# Fitting a Minibinder to a FrmR Family Regulator

A methionine lies amid the helical site on our target, a FrmR family DNA-binding transcriptional regulator from Bacillota. Two helices of a 90-residue minibinder meet over its flexible, oily side chain.

Target sequence: MSSKKGEHNHEHDSGHIHSHVHYHSPEIKKKQINRLSKAIGHLNHVKTMIEEDEDCADVLMQLSAVNSALKSLGKEIINEHMTHCIIHAIEDGDTTAVEEFQKAVQKFI

Starting binder: GFSRKNAELLLRAAETMLQIVEAFPGSADGSEEVELIAGGDEDASEEVVYRMMRRRVRQLPKVLDASPSVQEEFKRRLRSNIRHFRSLLQ

Predicted complex (target, then binder):
């Protein structure tokens, strides 16, 4: 008795499953988490560089690379949510959802 | 015709896409072969504009990886639509 995920992949994660629920692909989520995990590991390395009194220019170079990776991840998250947000807002007439997404994008960029 | 609610929705979508493209400039190595979606101007029906906008949203990932010239043309088309949608709200 351990058939999971295969049973019904949206059973509990969505409290309003009977409305117009649209799930993000598990593959996309895993990819985003993996990219975030790589950035976390890189930040841990930068932390060690500072603890070891490594050169400031080298630390900044590595920190800049992490920042670029995070911006790239944010770009992908925005693209995925933008498509979902706009298409469903059009179908449901939900202007508020688009406005909230617009505000989130403005704060991130 | 266009409902006010739908014009606001289209305006916000176009503005958001414009902000995103402005935030992520293309590179010289980007693709120059993106066939950009046209239309959505004053002669188009609401249904045609919605279909155009859905297709344009789907193009956004390709546009973000495209050359600066493709991005500039995409932005020009968005700005034209934004002017039109704003006029519908006046």
């Amino acid at each position: 008795m351990s058939s999971k995920k295969g049973e019904h992949n949206h059973e509990h994660d969505s409290g309003h499953i009977h409305s117009h629920v649209h799930y993000h692909s598990p593959e996309i989520k895993k990819k985003q988490i993996n990219r975030l995990s790589k950035a976390i590991g890189h930040l841990n390395h930068v932390k060690t560089m500072i603890e070891e009194d490594e050169d400031c220019a080298d630390v900044l170079m590595q920190l800049s690379a992490v920042n670029s990776a995070l911006k790239s991840l944010g770009k992908e998250i925005i693209n995925e949510h933008m498509t979902h947000c706009i298409i469903h807002a059009i179908e449901d007439g939900d202007t508020t959802a688009v406005e909230e997404f617009q505000k989130a994008v403005q704060k991130f960029i | 015709g266009f409902s006010r609610k739908n014009a606001e929705l289209l305006l916000r979508a176009a503005e958001t896409m414009l902000q995103i493209v402005e935030a992520f400039p293309g590179s010289a190595d980007g693709s120059e072969e993106v066939e950009l979606i046209a239309g959505g101007d004053e002669d188009a029906s609401e249904e045609v504009v919605y279909r155009m906008m859905r297709r344009r949203v789907r193009q956004l990932p390709k546009v973000l990886d495209a050359s600066p010239s493709v991005q500039e043309e995409f932005k020009r088309r968005l700005r034209s639509n934004i002017r039109h949608f704003r006029s519908l709200l006046q």

That methionine is target M82. Every structure and every shift in binding here comes from computation, and none has been checked by measurement. Each round makes one replacement in the current lead, the best binder so far.

## Round 1: V to R at position 57

Is it correct to say that arginine here outperforms the starting valine?

Prediction: Incorrect; it underperforms by far.

On the binder's second helix, V57 rests against target M82, T83 and I86. With arginine, no reliable bound arrangement emerges, probably because a long, charged chain suits this largely nonpolar patch poorly.

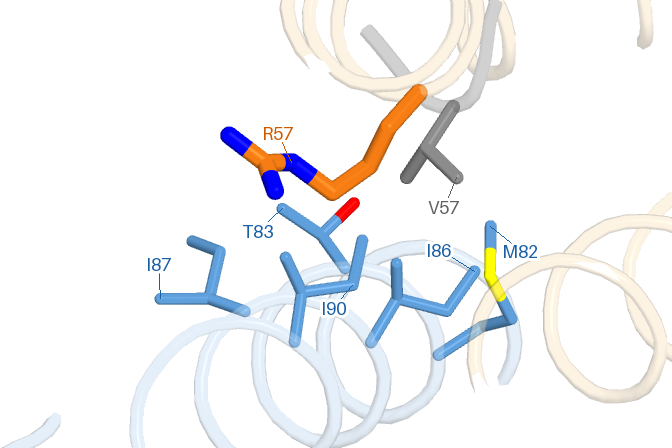
V to R at position 57, with the old side chain gray, the new one orange, and target residues including M82, T83 and I86 blue. Dashes in these pictures mark polar contacts in a single prediction; the text goes by what most predictions agree on, which may be fewer bonds.

## Round 2: V to L at position 57

True or false: would leucine here outperform the current lead?

Prediction: False, it would underperform.

Leucine keeps valine's nonpolar character, yet the binder cannot be placed with confidence. Shape seems to matter beside target M82 and I86, and compact V57 stays.

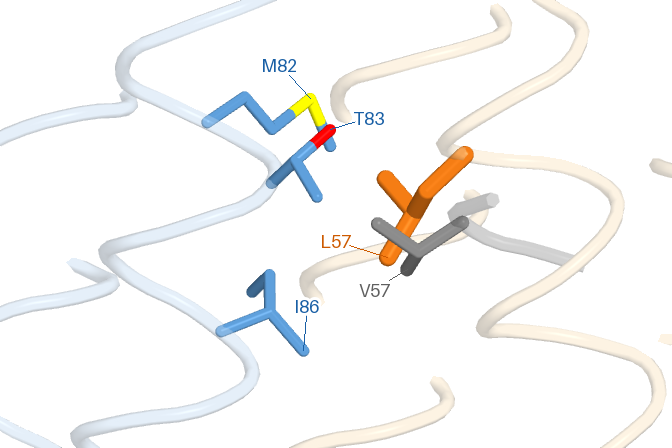
V to L at position 57, beside target M82, T83 and I86.

## Round 3: Q to Y at position 19

In your view, is tyrosine here a gain or a loss for binding?

Prediction: Seemingly a large loss.

Q19, on the binder's first helix, lies against target Q106. Tyrosine's rigid ring may be hard to accommodate, but there is no dependable complex to inspect.

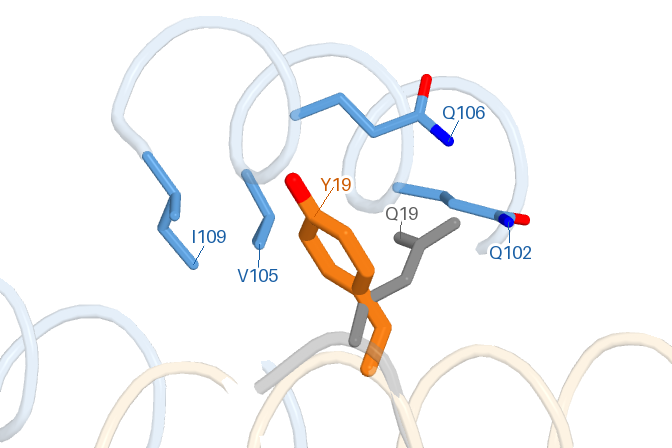
Q to Y at position 19, near target Q102, V105 and Q106.

## Round 4: Q to M at position 19

How would you rate methionine at the same position?

Prediction: Beneficial, most likely.

Methionine keeps glutamine's contact with target Q106 and adds Q102 and V105, although binder F24 loses target I109. A flexible, nonpolar chain plausibly molds itself to this surface. The M19 variant becomes the current lead.

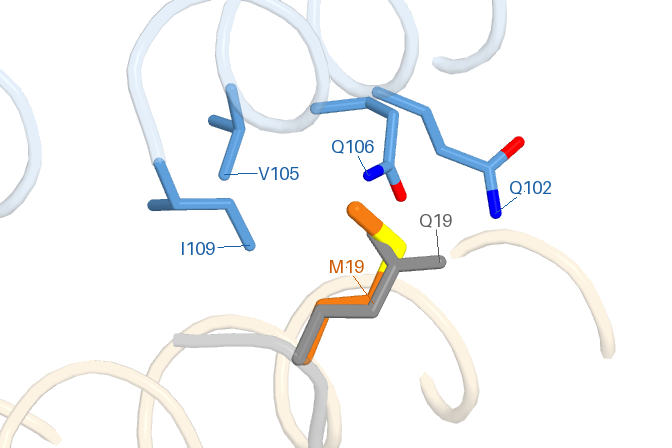
Q to M at position 19, near target Q102, V105 and Q106.

## Round 5: R to Q at position 58

With glutamine here, does the binder hold on as well as before?

Prediction: Yes, about as well.

On the second helix, R58 leans on target I87, whereas glutamine only grazes T83 and I87. Binder R54 picks up contact with I87, perhaps compensating. The current lead keeps R58.

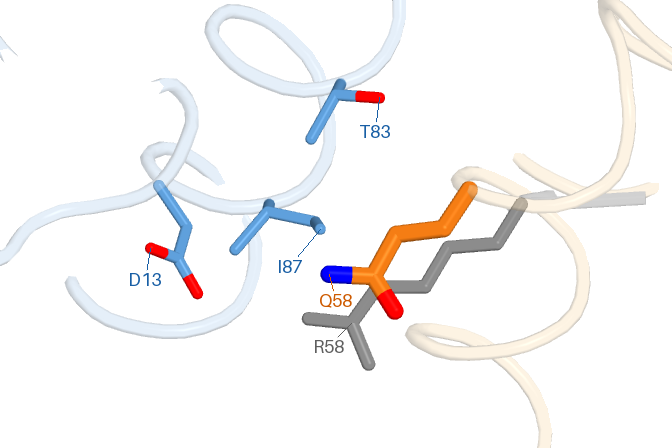
R to Q at position 58, with target T83 and I87.

## Round 6: A to K at position 23

What is your best estimate: does lysine here strengthen, weaken or preserve binding?

Prediction: Weakens it greatly.

A23 ends the binder's first helix against target I109. Lysine leaves no credible docking, suggesting that its length or charge is unwelcome where a methyl group fits.

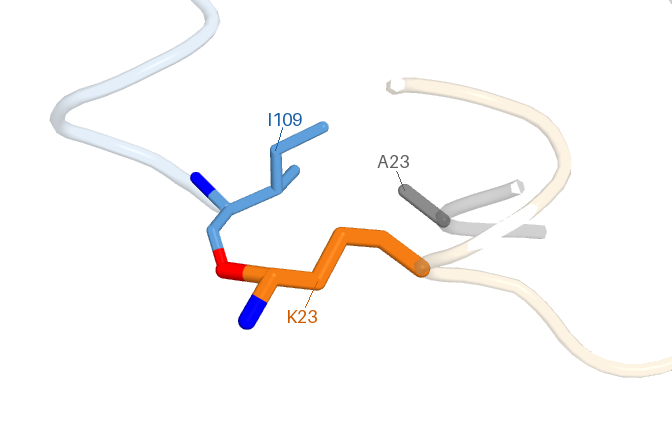
A to K at position 23, beside target I109.

## Round 7: F to Q at position 24

Is it correct to say that glutamine here outperforms the current lead?

Prediction: Incorrect; it underperforms.

From a binder loop, F24 covers target K71, K75 and I78. Glutamine retains only K75, and binder D65 loses its salt bridge to that lysine. The ring probably suits both the isoleucine and the lysines' hydrocarbon stems.

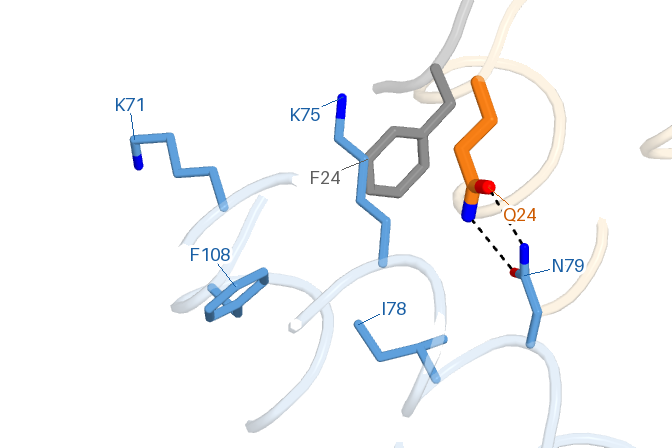
F to Q at position 24, with target K71, K75 and I78.

## Round 8: A to F at position 13

True or false: would phenylalanine here beat the current lead?

Prediction: False, the two would roughly tie.

On the first helix, A13 touches target I86, and the ring adds M82. However, binder M19, V57 and R58 lose target V105, I86 and I87, respectively. The changes appear to cancel, and the ring is not adopted.

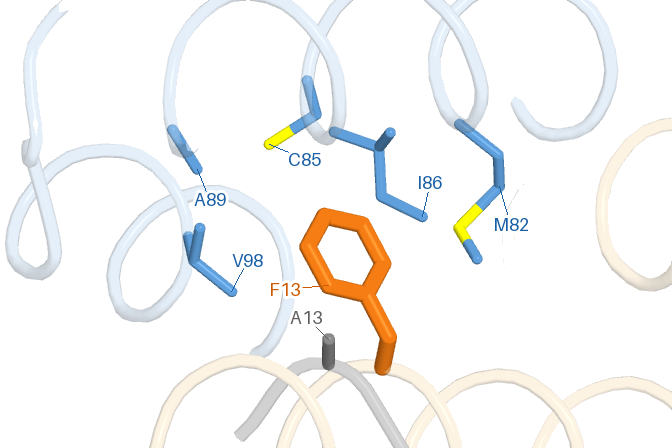
A to F at position 13, near target M82 and I86.

## Round 9: R to N at position 58

Would you call asparagine here a gain or a loss?

Prediction: Seemingly neither; a wash.

Asparagine trades arginine's packing against target I87 for a hydrogen bond to target T83, while binder R54 again meets I87. The exchange looks even, and R58 stays.

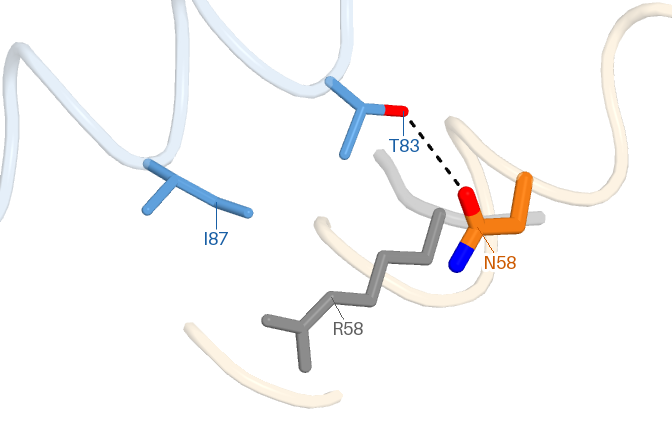
R to N at position 58, with target T83 and I87.

## Round 10: F to V at position 85

How would you rate valine here, on the binder's third helix?

Prediction: Neutral, most likely.

Neither side chain steadily touches the target, which may explain the tie. Elsewhere, binder L10 gains target I90, and binder E15 loses its hydrogen bond to target Q102. F85 is retained.

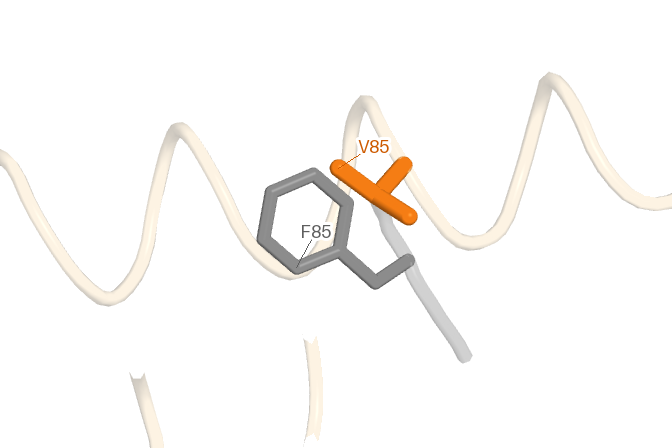
F to V at position 85, with no target residue near enough to draw.

## Round 11: T to N at position 16

With asparagine here, does the binder keep its grip?

Prediction: No, it holds on far less well.

T16, on the first helix, nestles against target M82 and F101. Asparagine yields no trustworthy complex. Its amide would probably give up water without finding hydrogen-bond partners on those oily side chains.

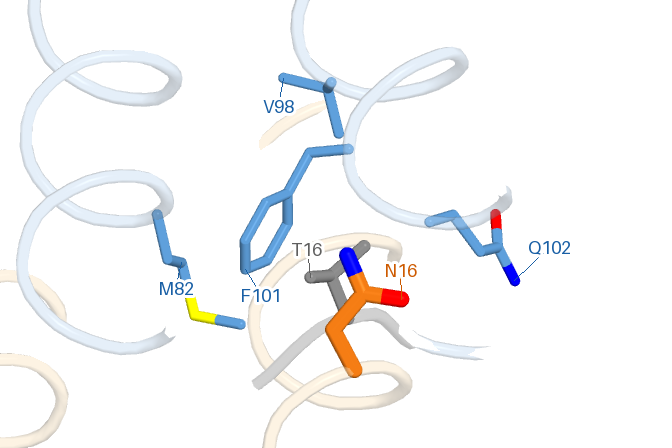
T to N at position 16, near target M82 and F101.

## Round 12: M to K at position 19

Would you expect lysine here to strengthen, weaken or preserve binding?

Prediction: Weakens it, by this estimate.

Methionine lies along target Q102, V105 and Q106, while lysine merely brushes Q102, Q106 and I109. Among other shifts, binder E15 loses its hydrogen bond. The charged tip presumably prefers water, so flexibility alone seems insufficient.

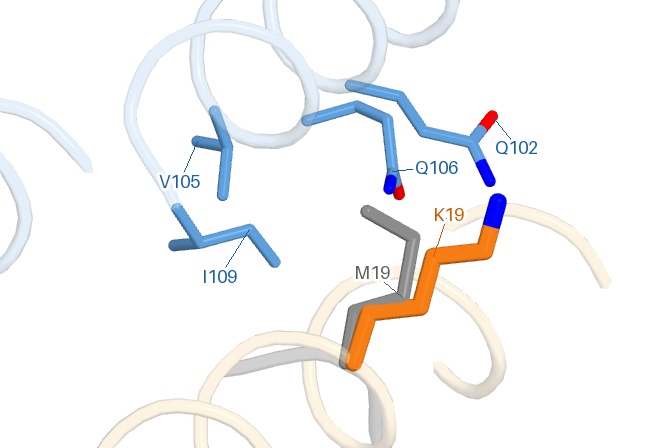
M to K at position 19, near target Q102, V105 and Q106.

## Round 13: M to F at position 19

Is it correct to say that phenylalanine here outperforms methionine?

Prediction: Incorrect; it underperforms.

The ring keeps methionine's partners and adds target I109, but its neighbors shift. Binder L9 loses target V98, and binder T16 leaves target F101 while taking over E15's hydrogen bond to target Q102. As with tyrosine, rigid bulk may unsettle the helix's fit.

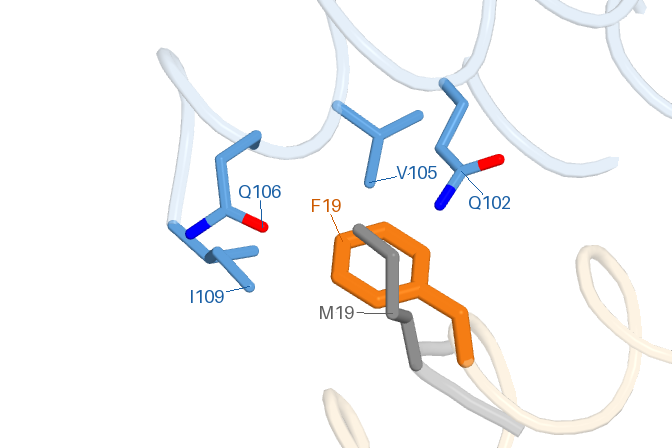
M to F at position 19, near target Q102, V105, Q106 and I109.

## Round 14: R to Y at position 58

True or false: would tyrosine here outperform the current lead?

Prediction: False, they would be about level.

Tyrosine keeps arginine's contact with target I87 and adds T83, and binder R54 also reaches I87. This position appears tolerant of quite different chemistries, and R58 remains.

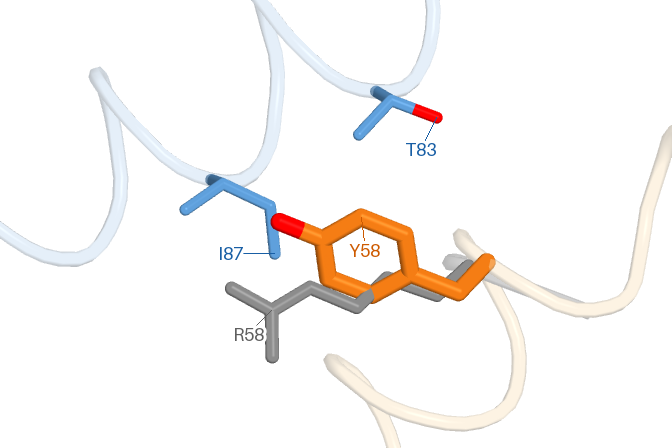
R to Y at position 58, with target T83 and I87.

## Round 15: L to N at position 64

Is asparagine here a gain or a loss, in your view?

Prediction: Seemingly neither.

On the second helix, L64 rests on target K75. Asparagine keeps that contact, adding a backbone hydrogen bond with K75 and a hydrogen bond to target N79. These may only repay the cost of shedding water, and L64 stays.

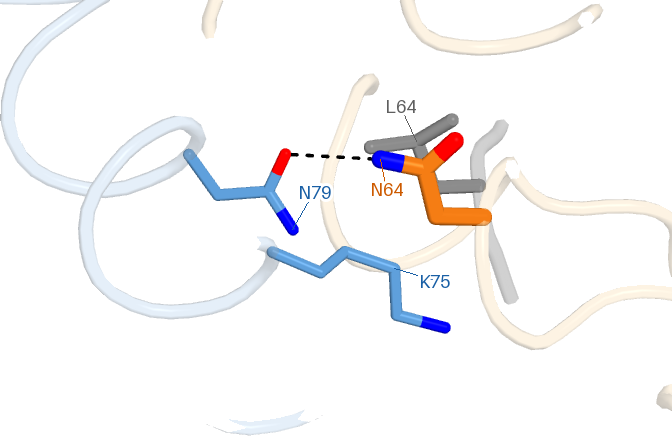
L to N at position 64, beside target K75 and N79.

## Round 16: A to V at position 13

How would you rate valine at this position?

Prediction: Strongly beneficial, most likely.

Where alanine touches target I86, valine engages I90 and V98. Binder P61 gains target T83, although binder K5 loses its hydrogen bond to target G93 and binder L9 loses target A89 and V98. A small branched chain seemingly fills this nonpolar space better than a methyl group or a large ring. V13 joins M19 in the current lead.

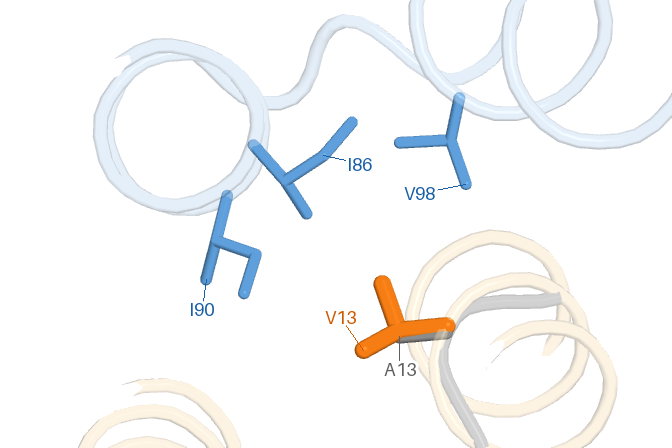
A to V at position 13, with target I86, I90 and V98.

## Round 17: L to F at position 9

With phenylalanine here, does the binder hold on as well as before?

Prediction: No, it holds on much less well.

L9, on the first helix, meets target I90, G93 and T95. The ring adds target A89, D94 and V98, while binder E15 loses its hydrogen bond to target Q102. These contacts do not explain so large a drop.

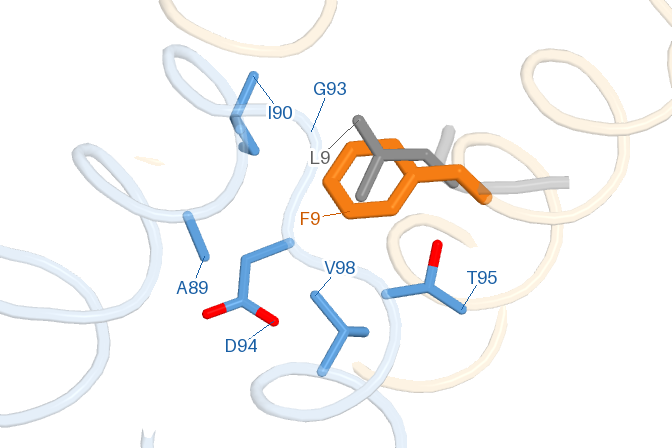
L to F at position 9, near target I90, G93, T95 and V98.

## Round 18: D to S at position 29

By your estimate, does serine here strengthen, weaken or preserve binding?

Prediction: Preserves it.

This binder loop position makes no lasting target contact with either residue, so removing its charge probably matters little. The current lead is unchanged.

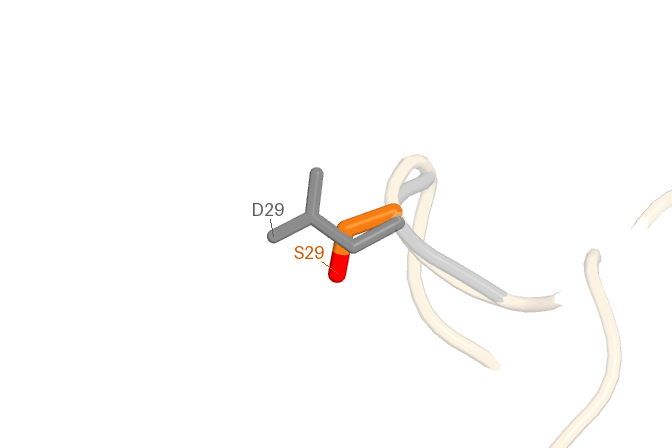
D to S at position 29, with no target residue near enough to draw.

## Round 19: T to L at position 16

Is it correct to say that leucine here outperforms the current lead?

Prediction: Correct; it outperforms it.

Threonine now touches only target F101, whereas leucine spans M82, I86, F101 and Q102. Burying more nonpolar surface plausibly outweighs losing binder E15's hydrogen bond and binder M17's contact with target M82, a reading that also fits polar asparagine's poor showing. L16 is carried forward.

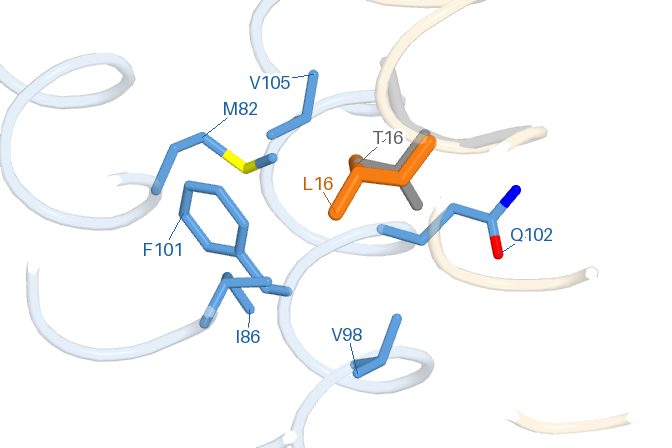
T to L at position 16, with target M82, I86, F101 and Q102.

## What does this target want from a binder?

The best design overall combines V13, L16 and M19. It is predicted to bind far better than the start, with a confidently modelled interface.

Final binder: GFSRKNAELLLRVAELMLMIVEAFPGSADGSEEVELIAGGDEDASEEVVYRMMRRRVRQLPKVLDASPSVQEEFKRRLRSNIRHFRSLLQ

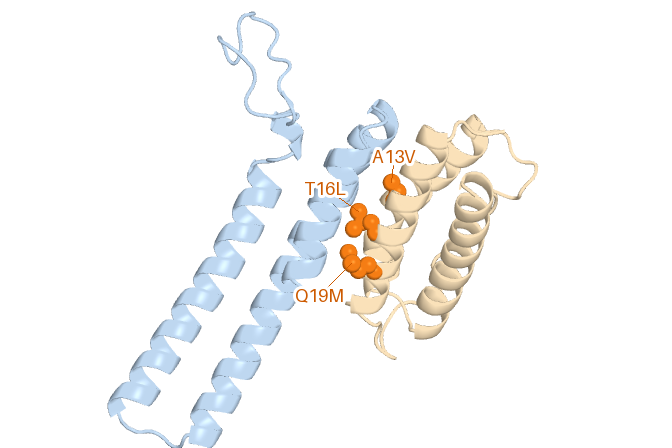
The whole final complex, with the target pale blue, the binder pale orange and the changed side chains as orange spheres.

The predictions favor nonpolar side chains of well-matched size along the binder's first helix. That means a small branched residue at position 13 against target I90 and V98, leucine at 16 against target M82, I86 and F101, and flexible methionine at 19 along target Q102, V105 and Q106.

Around that core, they favor keeping the binder's L9, small A23, aromatic F24 and compact V57. Binder positions 29, 58, 64 and 85 tolerate the replacements tried.

They disfavor long, positively charged chains at binder positions 19, 23 and 57, amides at 16 and 24, aromatic rings at 9 and 19, and even leucine at 57. Extra contacts or hydrogen bonds alone do not ensure better predicted binding, so judge each side chain together with what happens to its neighbors.